# Varying a nanobody against a bacterial acetyltransferase

The target is a bacterial acetyltransferase (GNAT) family protein: MPNTLFAVQIICEGVPIGMGRVIGDGGSFYQVVDIAVLPAHQGRGLGKRIMAAISDFIAREVPESAYVSLIADGEAYRLYEQFGFALTAPASQGMALKKTAG

The starting nanobody, numbered sequentially along its chain: QWQLVESGGGLVQAGGSLRLSCTASGFTVSTYSMGWYRQTAGNEREWVAFIDEDGDLKYADSVKGRFTISRDNAKNTVYLQMNSLKPEDTAVYYCATLRLYYSSIYTLYIYWGQGTPVTVSS

Nothing here is measured; all structures and outcomes are predictions.

Step 1. Do the binder swaps F to Y at position 50 and I to T at 105 weaken or strengthen binding? Result: they weaken predicted binding, and the starting design remains the parent. Its F50, in CDR2, rests against target R44, and I105, in CDR3, against target A7 and Q9. Added polarity may suit these contacts poorly, but the variant cannot be placed reliably.

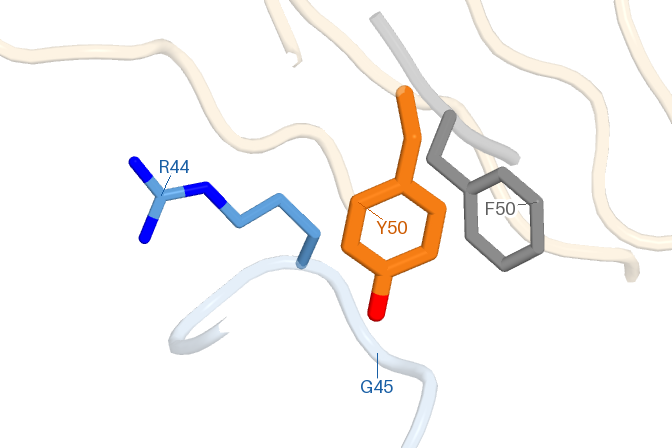
F to Y at 50 near target R44 and G45, with the old side chain gray, the new one orange and target residues blue. Here and below, any dashes link polar atoms that lie close in one sampled model; a bond that most other predictions lack is treated as absent in the text.

Step 2. Is binding gained or reduced with S to D at position 33 and L to I at 57? Result: gained, by a large predicted margin, making this the parent. In CDR1, a hydrogen bond to target R49 becomes a salt bridge with packing. Binder Y37 also gains contact with target R44, and binder L98 with target L46. Position 57 makes no lasting contact either way, so charge pairing is the likelier cause, though the swaps are not tested separately.

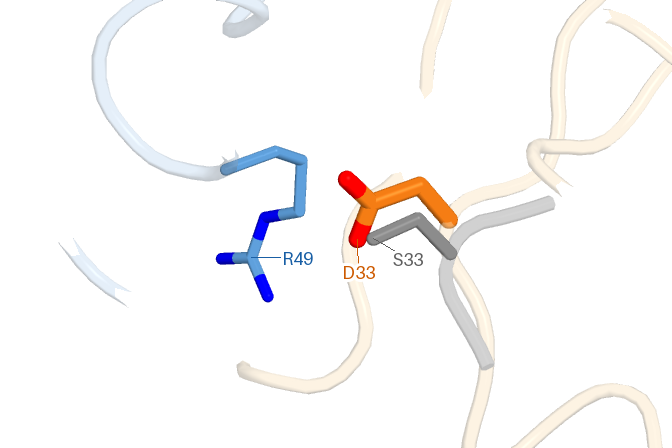
S to D at 33 near target R49.

Step 3. Would L to Y at position 98 and Y to F at 106 make a stronger or weaker candidate? Result: far weaker, the prediction suggests. In the parent's CDR3, L98 touches target L46 and R49, while Y106 lies against target F6, V8 and A53. Tyrosine might crowd position 98, but without a dependable structure that is conjecture.

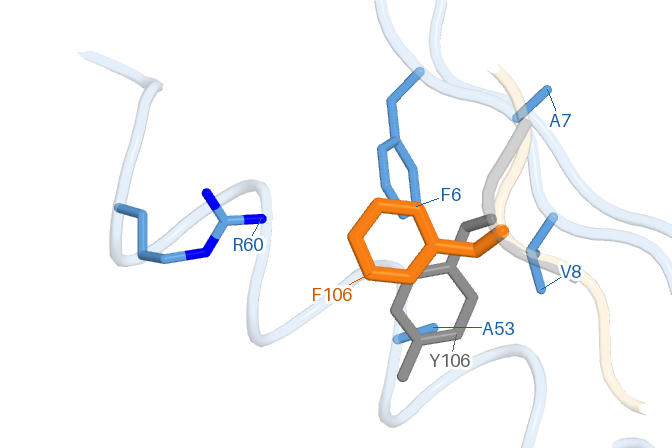
Y to F at 106 near target F6, V8 and A53.

Step 4. Is affinity enhanced by D to A at position 33, E to T at 53, Y to F at 106 and L to T at 108? Result: no, predicted affinity is greatly diminished. The swaps remove both acids paired with target R49 and shorten the side chain covering target I10. Either loss could matter, though the variant's placement is uncertain.

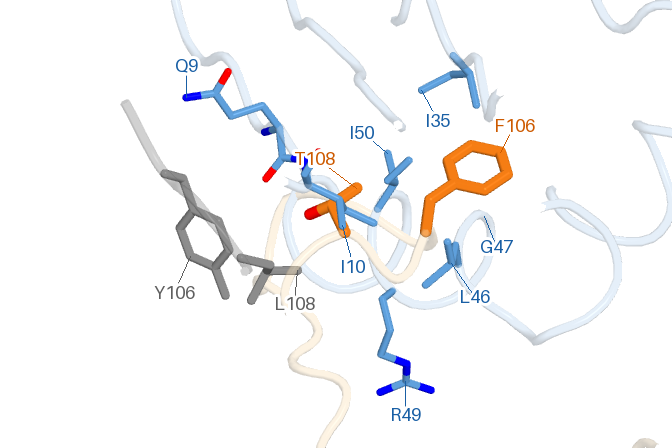
Y to F at 106 and L to T at 108, laid onto the parent's pose near target Q9, I10 and R49.

Step 5. Does D to W at position 52 weaken or strengthen binding? Result: it greatly strengthens predicted binding, and this becomes the parent. The CDR2 residue trades a salt bridge with target K48 for packing against target G45, K48 and R49, plus a hydrogen bond to the R44 backbone. The broad ring probably helps by covering surface that aspartate cannot reach. Some neighbouring packing is lost, but binder D33 now also pairs with target R44, and binder W47 reaches target H41 and Q42.

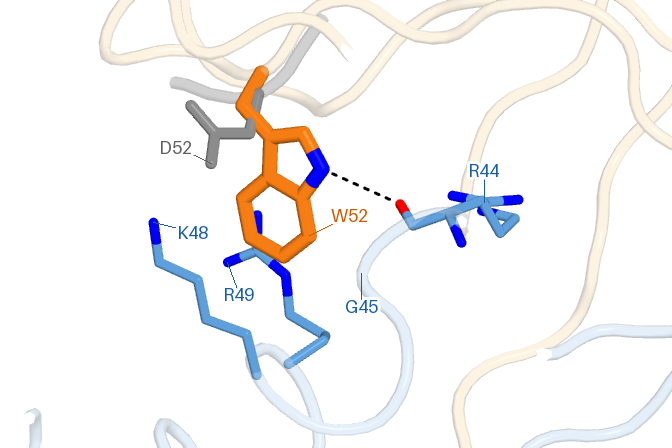
D to W at 52 near target R44, G45, K48 and R49.

Step 6. Is binding gained or reduced with D to K at position 33, W to M at 52, I to L at 105 and Y to R at 109? Result: predicted binding is sharply reduced. No trustworthy structure separates the effects, but lysine replaces an acid paired with target R44 and R49, so repulsion is plausible. The rings at binder positions 52 and 109 also disappear.

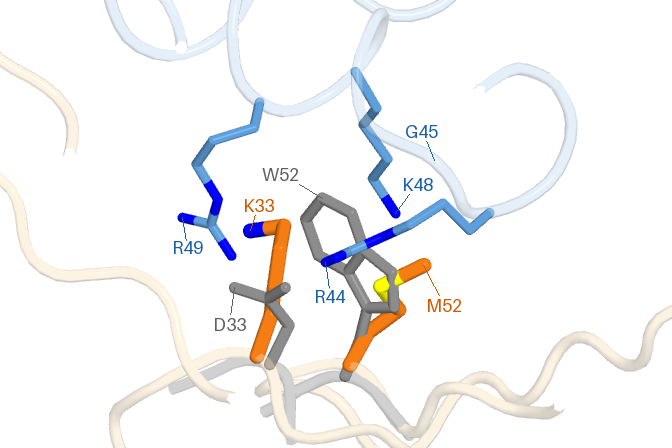
W to M at 52 and D to K at 33, laid onto the parent's pose near target R44, K48 and R49.

Step 7. Would F to D at position 50 and D to Y at 54 make a stronger or weaker candidate? Result: much weaker, as modelled, with no clear binding position. The parent's F50 lies against target R44, and its D54 pairs with target K48. Ring and charge may each be useful where they already sit.

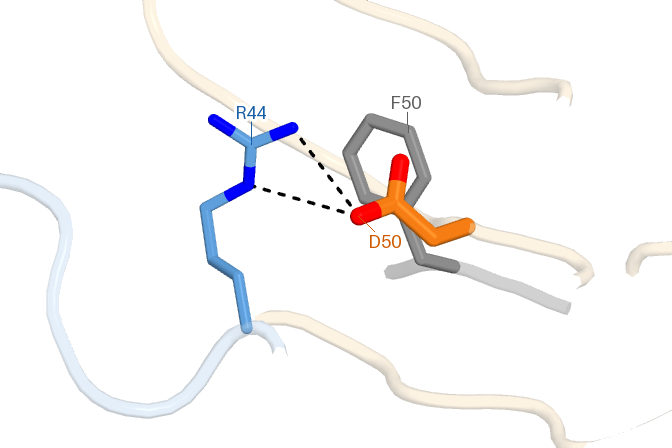
F to D at 50 near target R44.

Step 8. Does affinity rise with F to N at position 50, E to T at 53, T to R at 107 and Y to S at 109? Result: no, computed affinity falls steeply. Binder E53 has no stable contact in this parent, but F50, T107 and Y109 meet target R44, Q9 and I11 respectively. Lost packing may be responsible, although the new contacts cannot be established.

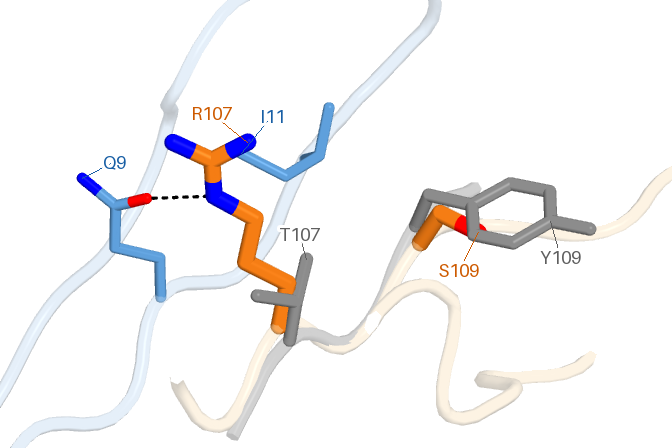
T to R at 107 and Y to S at 109 near target Q9 and I11.

Step 9. Do F to L at position 50 and I to M at 105 weaken or strengthen binding? Result: they greatly weaken predicted binding, leaving the arrangement uncertain. Both replacements are hydrophobic, which suggests that shape matters against target R44, against target A7 and Q9, or at both sites.

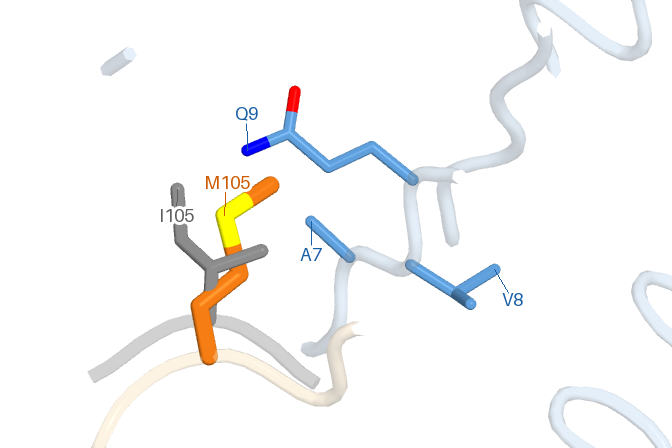
I to M at 105 near target A7, V8 and Q9.

Step 10. Is binding gained or reduced with Y to F at position 106 and I to F at 110? Result: reduced, in the prediction. Both residues keep their contacts, and F110 adds target I10, so local packing does not explain the decline. It may arise elsewhere, as binder D33 loses target R44 and binder W47 loses target H41 and Q42, although binder D56 and K58 gain contacts.

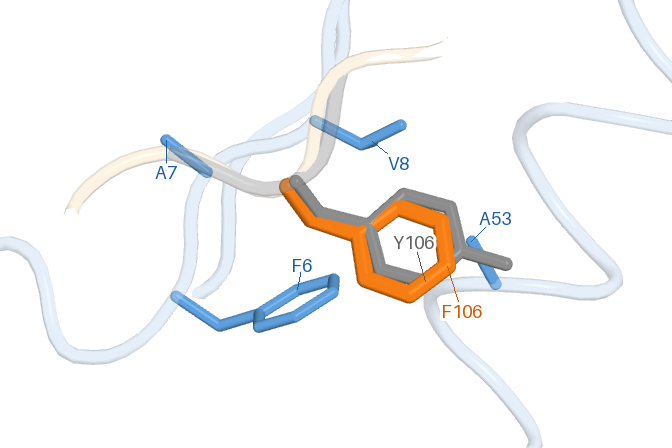
Y to F at 106 near target F6, A7, V8 and A53.

Step 11. Would L to V at position 108 make a stronger or weaker candidate? Result: it is expected to be far weaker. Binder L108 forms backbone hydrogen bonds with target Q9 and I11 while its side chain covers I10 between them. The variant has no reliable placement, but shorter valine may fail to reach that hydrophobic patch.

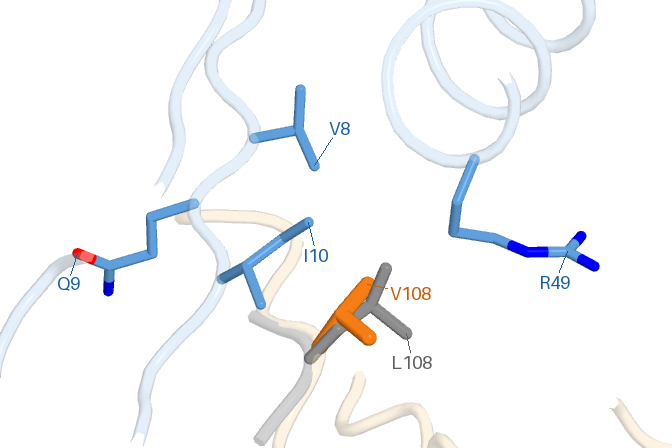
L to V at 108 near target V8, Q9, I10 and R49.

Step 12. Is affinity enhanced by W to D at position 52 and I to E at 110? Result: no, predicted affinity is much diminished, and the bound geometry is unclear. The tryptophan's packing is removed, and an acid replaces the isoleucine against target C12. Burying a charge beside that strand could be costly.

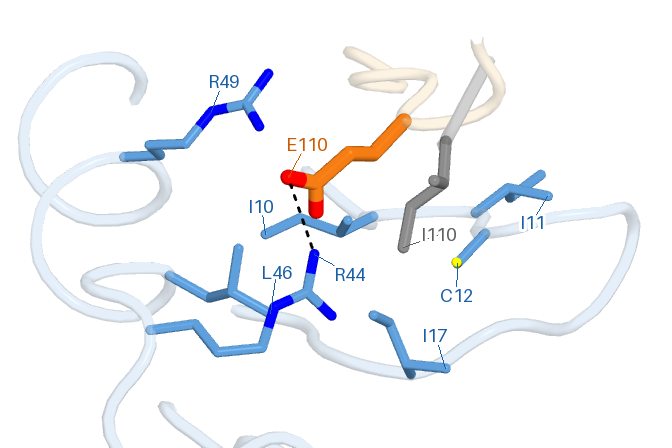
I to E at 110 near target I10, I11 and C12.

Step 13. Do D to W at position 33 and T to S at 107 weaken or strengthen binding? Result: they severely weaken modelled binding. Tryptophan cannot form D33's salt bridges to target R44 and R49, and serine offers less surface to target Q9. Either could contribute, but no convincing complex emerges to show which.

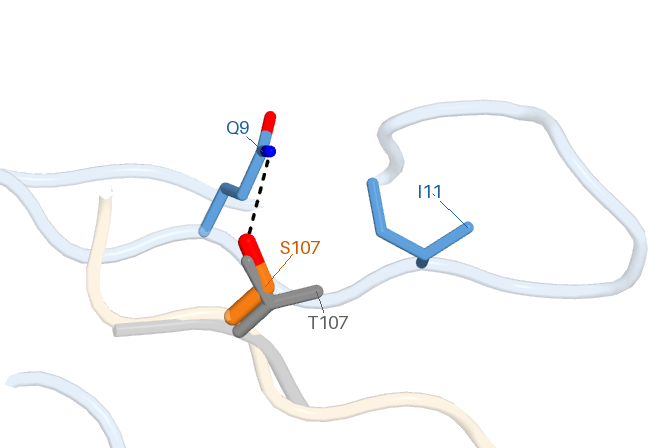
T to S at 107 near target Q9 and I11.

Step 14. Is binding gained or reduced with E to D at position 53? Result: neither; predicted binding is about unchanged, and the parent stays. Neither acid holds a persistent contact with the target, which probably explains why shortening it matters little.

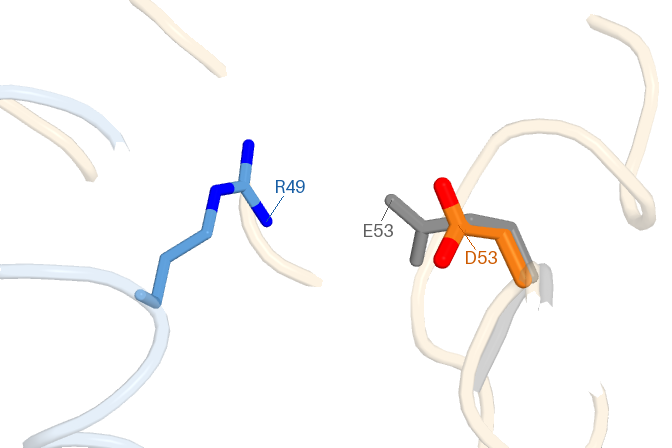
E to D at 53 near target R49.

Step 15. Would W to D at position 52, E to Y at 53, K to N at 58 and Y to W at 109 make a stronger or weaker candidate? Result: stronger, by prediction, and it becomes the parent. Binder D52 and D56 pair with target K48 again, while Y53 lies against target R49, perhaps replacing some of W52's coverage. N58 touches target G43 as well as R44, and W109 covers target G14 as well as I11. The combination improves even though binder D33 loses its salt bridges, but no single swap can take the credit.

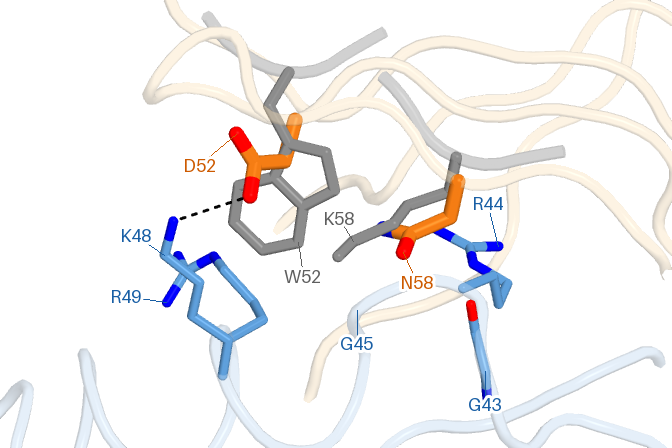
W to D at 52 and K to N at 58 near target G43, R44, K48 and R49.

Step 16. Does affinity rise with F to M at position 50, L to F at 98, Y to R at 106 and L to Y at 108? Result: no, predicted affinity drops far below the parent's. Binder R106 loses target A53 and approaches target R60, where like charges may repel. M50 shifts from target R44 to G45, and binder Y37 releases target H41 and R44. Added contacts from binder F98, Y108 and D33 apparently do not compensate.

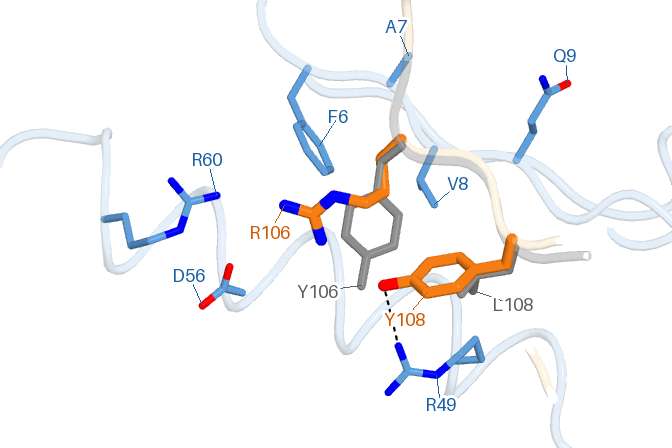
Y to R at 106 and L to Y at 108 near target F6, V8, R49 and R60.

The best design comes from step 15 and is predicted to bind far better than the start, from which it differs by D33, Y53, I57, N58 and W109: QWQLVESGGGLVQAGGSLRLSCTASGFTVSTYDMGWYRQTAGNEREWVAFIDYDGDINYADSVKGRFTISRDNAKNTVYLQMNSLKPEDTAVYYCATLRLYYSSIYTLWIYWGQGTPVTVSS

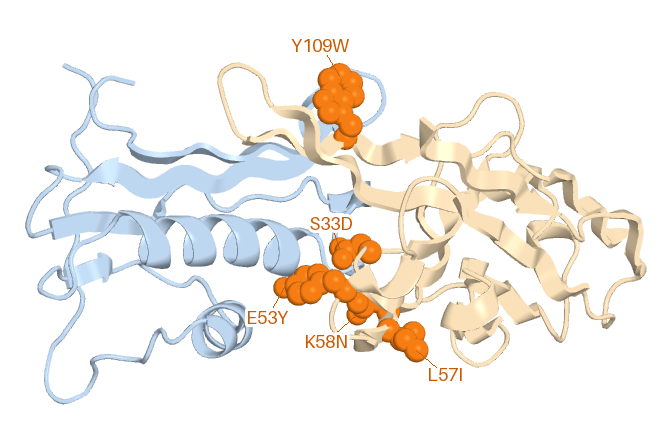
The final complex, with the target pale blue, the binder pale orange and side chains that differ from the start as orange spheres.

The predictions favor a CDR3 that pairs backbone to backbone with target A7, Q9 and I11 and covers that strand with mostly hydrophobic side chains. Leucine at binder position 108 has the most direct support, alongside I105, Y106, T107, an aromatic at 109 and I110. Nearby, binder L98 covers target L46 and R49.

Against the target's basic loop and helix, they favor rings and acids together. Binder Y37, W47 and F50 meet target R44, while binder D52, D54 and D56 pair with target K48. A ring at binder position 52 or 53 covers target R49. Shortening binder L108 to valine is disfavored, as are the combinations that replace F50 or Y106, put positive charge at 33 or 106 near target arginines, or place an acid at 110.